# Minibinder design against a Mucispirillum lysophospholipid acyltransferase family protein

Target sequence: MKLSRRIGYAVTYYLGTAILKTWRIKNINKEPYNESRRAGKSSVVVLWHDSLLPLAFSHYKDSIATIASDSKDGDLIAYILEKWGYKLARGSSTRGGMKAAMKLVKLCKTNKISAAITVDGPKGPRHEAKSGAVFIAKCLDNEIYAVTLKTDSFIRFNSWDKFIFPKPFAKVEVWYSNVFKVSPEKDEKSLKEDTERLQNFMIARTNYVCSKFI

Starting binder: MKIKKLSKKELAKKIEDALELILKADKELNGGFTSAEPIMYLFLMGLYVFFGLDPKEVYKKIKKRR

In silico complex, binder last:
Amino acid sequence: MKLSRRIGYAVTYYLGTAILKTWRIKNINKEPYNESRRAGKSSVVVLWHDSLLPLAFSHYKDSIATIASDSKDGDLIAYILEKWGYKLARGSSTRGGMKAAMKLVKLCKTNKISAAITVDGPKGPRHEAKSGAVFIAKCLDNEIYAVTLKTDSFIRFNSWDKFIFPKPFAKVEVWYSNVFKVSPEKDEKSLKEDTERLQNFMIARTNYVCSKFI
Amino acid sequence: MKIKKLSKKELAKKIEDALELILKADKELNGGFTSAEPIMYLFLMGLYVFFGLDPKEVYKKIKKRR
Repeated sequence: MKLSRRIGYAVTYYLGTAILKTWRIKNINKEPYNESRRAGKSSVVVLWHDSLLPLAFSHYKDSIATIASDSKDGDLIAYILEKWGYKLARGSSTRGGMKAAMKLVKLCKTNKISAAITVDGPKGPRHEAKSGAVFIAKCLDNEIYAVTLKTDSFIRFNSWDKFIFPKPFAKVEVWYSNVFKVSPEKDEKSLKEDTERLQNFMIARTNYVCSKFI
Repeated sequence: MKIKKLSKKELAKKIEDALELILKADKELNGGFTSAEPIMYLFLMGLYVFFGLDPKEVYKKIKKRR
């Protein structure tokens, strides 16, 4: 890559990140998650795909692992996430999801960090939890923390996930749940049961947090 | 060119103008954005916001990729 192009990428990154730094981010109930990390546990942080951007930025330099697509479009997203301090397992959740999930588990164990997963996957349907996050938690320390966005000013895109972009200087509240525990069993029945429980939990968290904001 | 120093109000206005162009493109594509595209176009808009580049160039790029 030419030096001028590398400079352009770096400038674009820093200016774009500067826009996000206008957000007034406040964490609510993060201490249970922090205590779990201090105890050396690897948890899975779960979120809906529509809130990905503000929630990913709120963990800036927070030593979290996640999956990033190995596609060309994914290269820029991976660059940004790495600059924000994420550790990345590269792969496709649609074509080799188990392989990417196991890379993520290994990354978490090796670095003693937690994973972050958008539970409705990269293709949805919107607000339908998939089993991947539960499976990864069962491979780690059986702990899940749901993170929910509340913001006073935003734009919502007409994408499958109804992607949320908080406006500049918006109040951005990051609401952590208390621990959601999964059983250690990885069999199909246990995975299905815990995924259904997580689905209900995530919907309830979303309704609770959003009702207090709207 | 030097990076412009922007007041809080000027920064907010420029970011919102850029977001409205991305939103306009989203509506014209009728929900055709991938999950990565809003993020990509936001980072490209940094050039508009801080260097005074024409925001319509970002709009053209969105349409051209389609």

The structures and binding effects described here, however plausible, were computed rather than measured.

## The binder's first two helices

Once M40E was made, the predicted interaction with the target stayed about the same, and the starting design remained the current lead. In binder helix 2, glutamate lay against target L76 as methionine had, suggesting that this contact did not require a fully nonpolar side chain.

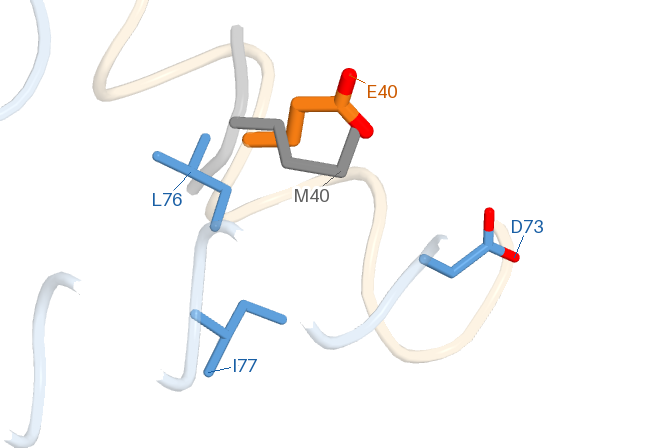
M40E near target D73, L76 and I77, with the old side chain in gray, the new one in orange and target residues in blue. Here and below, any dashes link polar atoms that lie close in one sampled model; the text follows the consensus of the predictions, so the two can differ.

One would expect the F33Y+F43Q+F50W variant to bind more weakly than the current lead, and it was dropped. Binder F33 had touched target F157, F43 had covered target T12, Y13, G16, L20 and I80, and F50 had met target L15 and A18. The variant could not be placed reliably on the target. Putting polar glutamine on the broad, mostly nonpolar F43 site was a plausible cause, though not an isolated one.

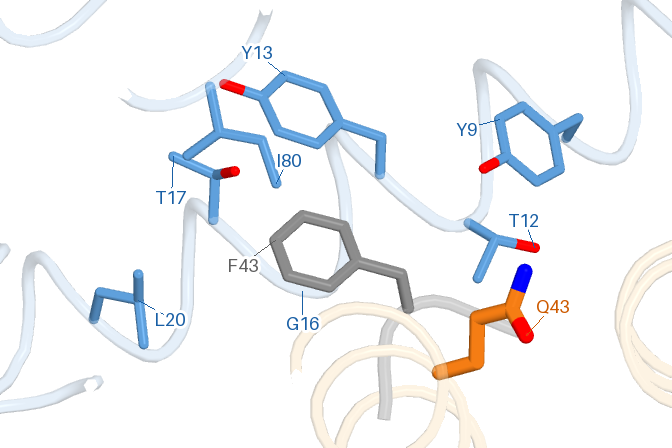
F43Q near target Y9, T12, Y13, G16, T17, L20 and I80.

I15F+E16R+D26E, all in helix 1, was expected to weaken binding and was also set aside. Binder I15 and E16 had shared target P168, while D26 had hydrogen-bonded to the backbone of target N158. Again no dependable complex emerged, leaving the effects of added bulk, reversed charge and a longer acid unresolved.

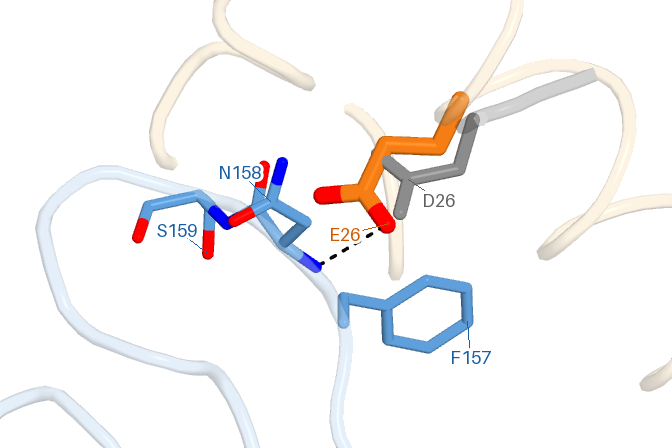
D26E near target F157, N158 and S159.

## Along helix 2

With A36S+P38K+M40E, the predicted interaction was greatly strengthened, and this variant became the current lead. Binder A36 had only grazed target I77, whereas serine hydrogen-bonded to the backbone of target D73. Lysine at 38 kept proline's contacts with target F157 and F163, and added a hydrogen bond to target S159 and a salt bridge to target D161. Its long stem and charged tip suited aromatic rings bordered by polar groups.

Binder E40 stayed on target L76, and binder S35 gained a hydrogen bond to target H49, although the salt bridge from binder R65 to target D73 disappeared. Since M40E alone had been neutral, the gain probably came from one or both of its partners.

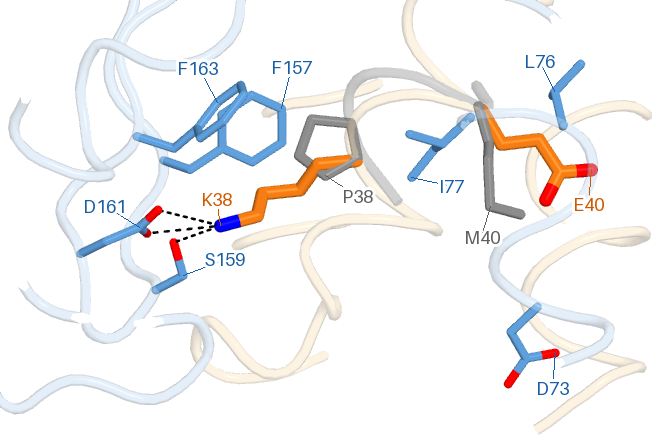
P38K and M40E near target D73, L76, I77, F157, S159, D161 and F163.

The S35T variant would be expected to bind more tightly, and it took over as the current lead. Serine's hydrogen bond to target H49 gave way to packing by threonine, and binder I39 regained contact with target F163. The extra methyl group may have filled this space more usefully than the hydrogen bond had.

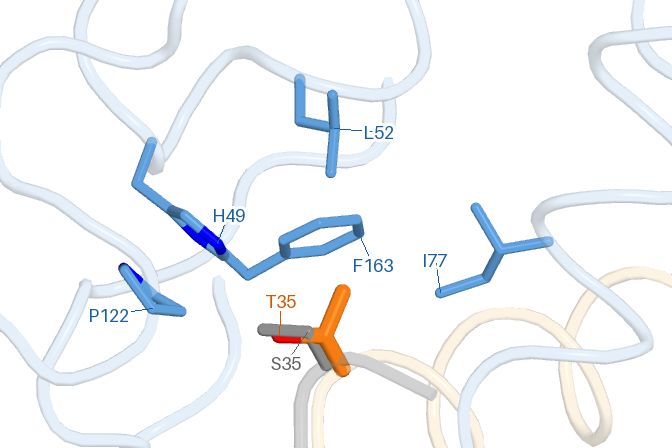
S35T near target H49, L52, I77, P122 and F163.

L47A was predicted to weaken binding and was not kept. Leucine had brushed target V11 and L15, while alanine brushed only L15. Contacts from binder A12 to target P168 and binder I39 to target F163 also vanished, hinting at a shift in fit beyond the substituted site.

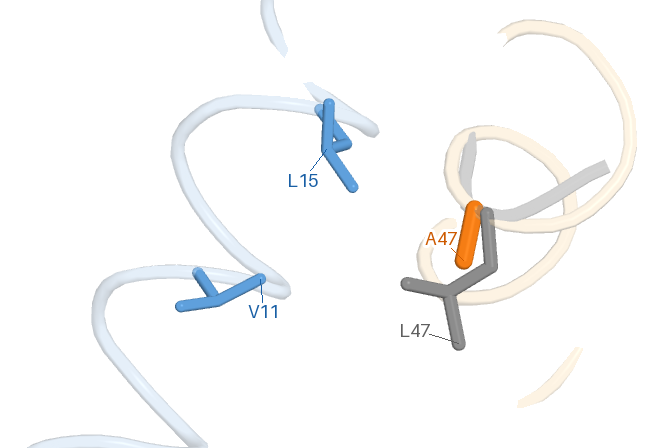
L47A near target V11 and L15.

## The target's loops and N-terminal helix

Once A12V+D26F+R65Q was made, the modelled interaction was severely undermined, so the current lead stood. Valine at 12 kept target F169 but lost P168, and glutamine at 65 merely skimmed target R5. Phenylalanine at 26 still touched target F157, but its ring could not replace aspartate's hydrogen bond to the target N158 backbone. That loss was a likely, though unisolated, contributor.

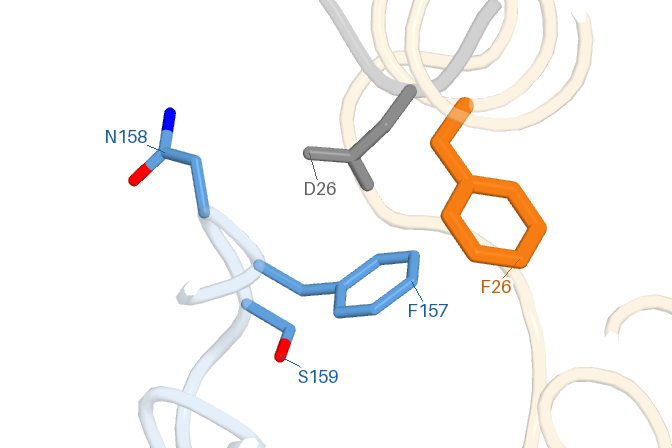
D26F near target F157, N158 and S159.

One would expect L47A+F51L+K61E to bind more tightly, and it became the current lead. Binder A47 now settled against target L15, and leucine at 51 reached target I7 as well as L15, the residue phenylalanine had touched. In helix 3, glutamate at 61 met target L3, where lysine had made no lasting contact.

L47A had been unfavorable alone, so its effect either depended on its partners or was outweighed by them. Smaller side chains at both 47 and 51 may have let the helices sit closer.

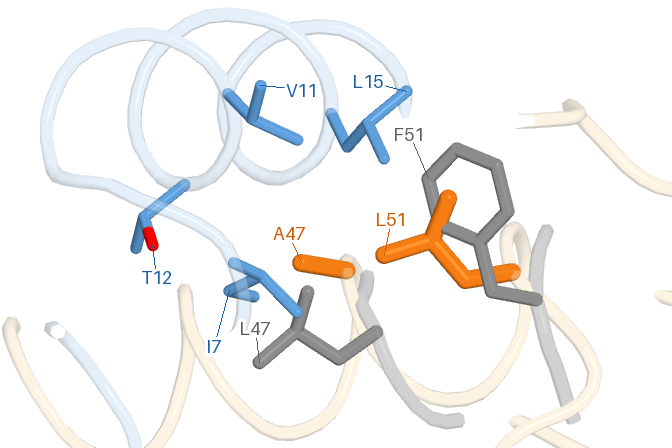
L47A and F51L near target I7, V11, T12 and L15.

K38V was expected to weaken binding sharply and was discarded. Valine preserved the packing on target F157 and F163 but lost the hydrogen bond to target S159 and the salt bridge to target D161. With neither proline nor valine able to form those bonds, this single substitution pointed to lysine's charged tip as a major part of the interface.

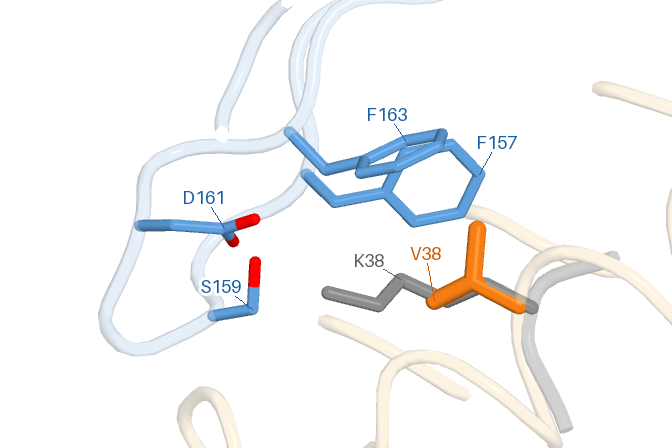
K38V near target F157, S159, D161 and F163.

With L23Q, the predicted interaction was weakened, and the current lead was retained. Glutamine kept leucine's contact with target I155 and added a hydrogen bond to the backbone of target R156, while binder I3 lost target L15. The new bond perhaps did not repay the cost of taking a polar amide out of water beside a nonpolar residue.

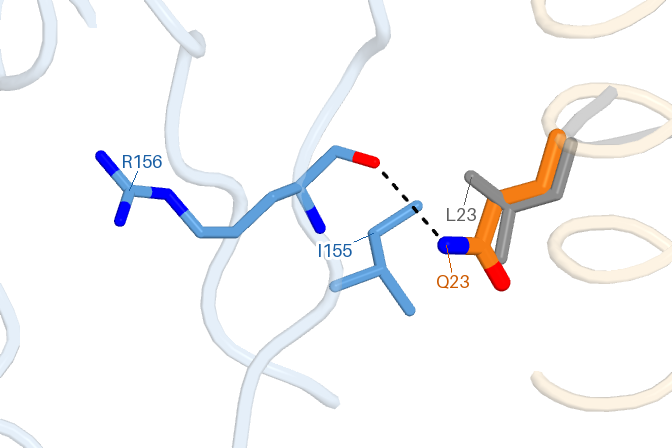
L23Q near target I155 and R156.

## The edges of the interface

The N30K+Y41M+F50L variant would be expected to bind about as tightly as the current lead, which it did not replace. Binder position 30 remained marginal at target N158, and methionine at 41 only grazed target F157. Leucine at 50 gave up target A18 but held L15 and I19, suggesting that a nonaromatic hydrophobic residue could serve there.

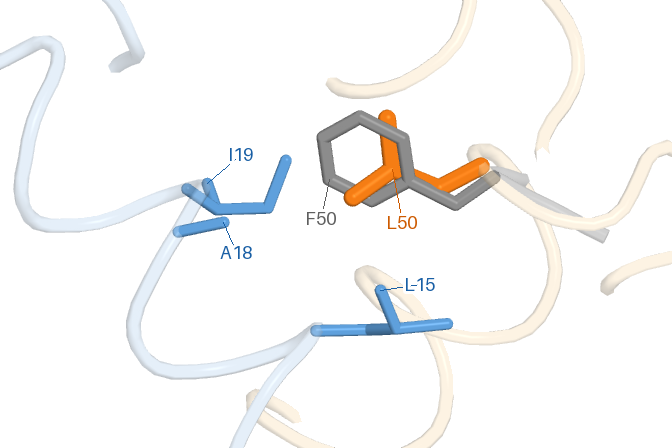
F50L near target L15, A18 and I19.

K60E was predicted to leave binding essentially unchanged and was not carried forward. Neither side chain at this helix 3 position had a stable target contact, consistent with the charge reversal mattering little.

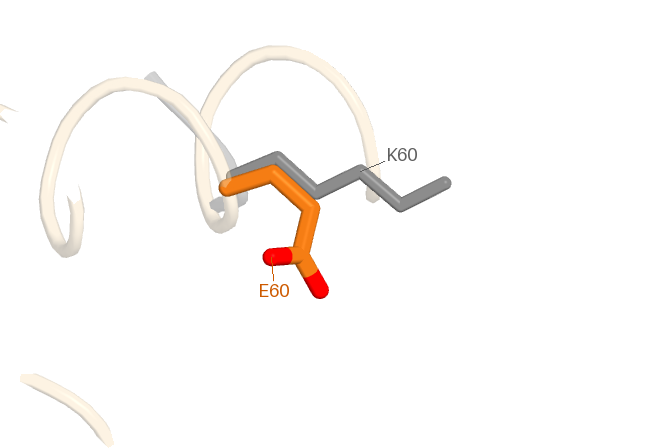
K60E, with no target residue close enough to be drawn.

## The central helical face

Once G46Y+L53A+R65L was made, the computed interaction became far weaker, and the variant was rejected. Binder G46 had scarcely reached target I19, whereas tyrosine pressed on target G16, I19 and F165. Alanine at 53 lost a faint contact with target R6, and leucine at 65 picked up target K2 and L3. Meanwhile, binder L11 and A12 came off target F169. The large ring may have wedged the surfaces apart, though it was never tried alone.

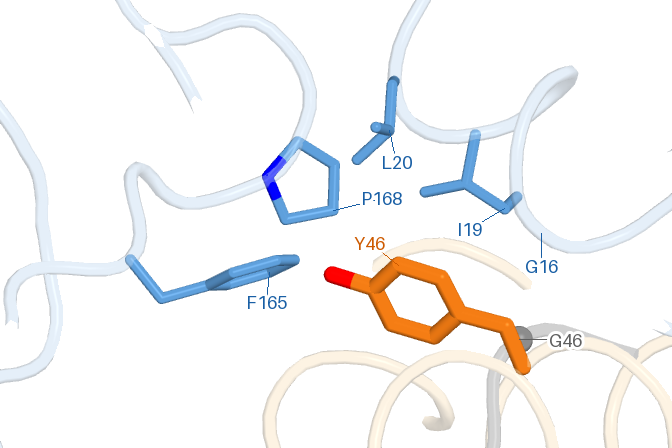
G46Y near target G16, I19, L20, F165 and P168.

One would expect K8M+F43N+Y48D to bind far more weakly, and it too was dropped. Methionine at 8 kept lysine's contact with target F169. Binder F43 had filled a site formed by target T12, Y13, G16, L20, I80 and W84, which asparagine hardly reached. Aspartate at 48 traded tyrosine's packing on target L3 and I7 for a hydrogen bond to target S4 and a salt bridge to target R5. These polar bonds apparently could not offset the loss of two aromatic side chains.

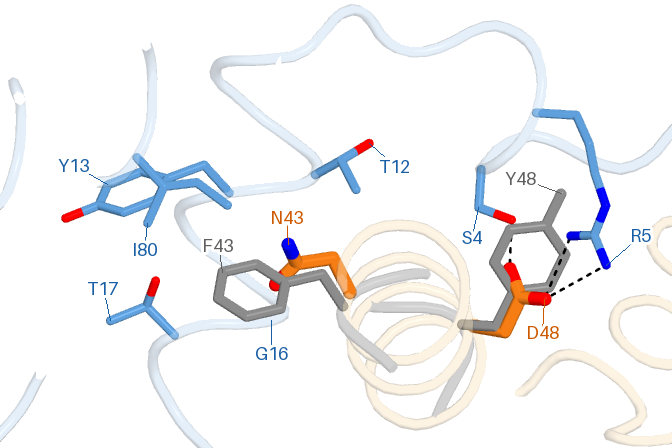
F43N and Y48D near target S4, R5, T12, Y13, G16, T17 and I80.

## Helix 1 and the flanking contacts

L19T+F33L+E57S was expected to weaken binding and was not adopted. Threonine at 19 held target I155 but lost F165, leucine at 33 lost target F157, and position 57 stayed marginal at target L3. The bonds from binder D26 to target N158 and binder K38 to target D161 also disappeared, suggesting that the larger hydrophobic residues had helped position them.

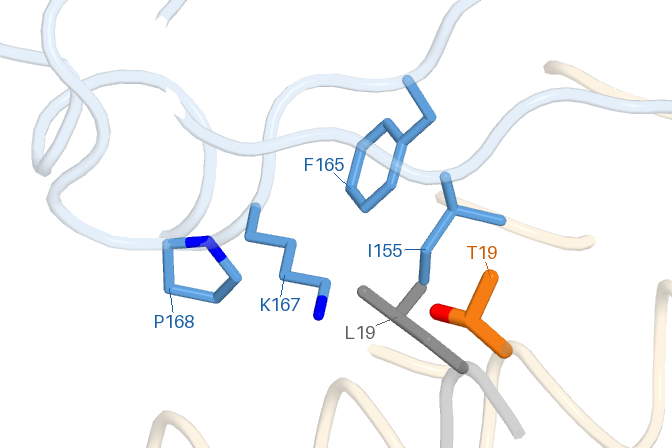
L19T near target I155, F165, K167 and P168.

With K8L+D26E+L51A, the predicted interaction was weakened, leaving the current lead in place. Leucine at 8 still touched target F169. Glutamate at 26 kept the hydrogen bond to the target N158 backbone and added one to that of S159. Alanine at 51, however, lost both target I7 and L15, making it the likeliest liability among the three.

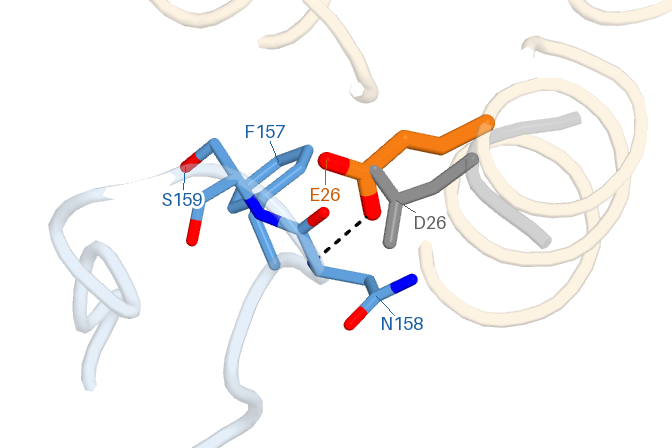
D26E near target F157, N158 and S159.

The E61L variant would be expected to bind about as tightly as the current lead, and it was not kept. Leucine lacked glutamate's contact with target L3, so that contact probably contributed little.

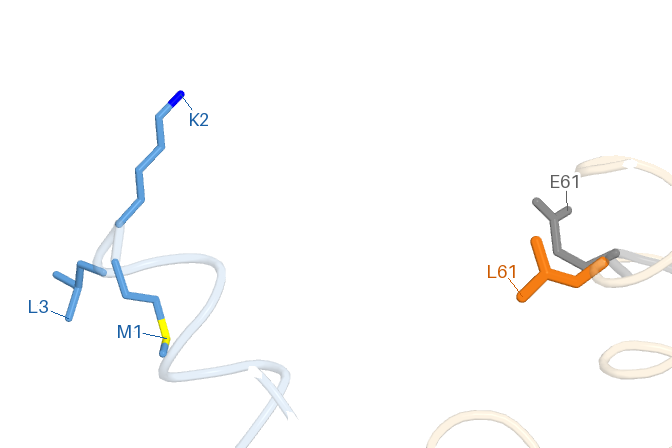
E61L near target M1, K2 and L3.

## What the target wants from a binder

The best design carried S35T+A36S+P38K+M40E+L47A+F51L+K61E and was predicted to bind far better than the start, with a confidently modelled interface.

Final binder: MKIKKLSKKELAKKIEDALELILKADKELNGGFTTSEKIEYLFLMGAYVFLGLDPKEVYKEIKKRR

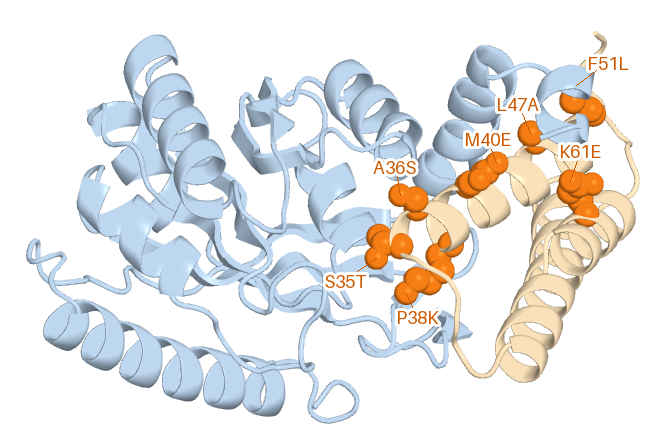
The final complex, with the target in pale blue, the binder in pale orange and side chains that differ from the start as orange spheres.

The predictions favored a broad hydrophobic face with a few well-placed polar bonds. The best-supported requirement was lysine at binder position 38, lying across target F157 and F163 to reach S159 and D161. Single substitutions also favored binder T35 against target H49 and binder L23 against target I155.

Combined substitutions gave less certain support to binder F43 in the site around target G16 and I80, and to binder L19 and F33 against target F165 and F157. They also favored substantial hydrophobic side chains at binder 48, 50 and 51 along the target's N-terminal helix, an acid at binder 26 for the target N158 backbone, and serine at binder 36 for the target D73 backbone. Binder positions 40, 60 and 61 tolerated the substitutions tried singly.

The predictions argued against bulk at binder G46, against alanine at 47 without its accompanying substitutions, and against giving up hydrophobic packing merely to gain a hydrogen bond or salt bridge.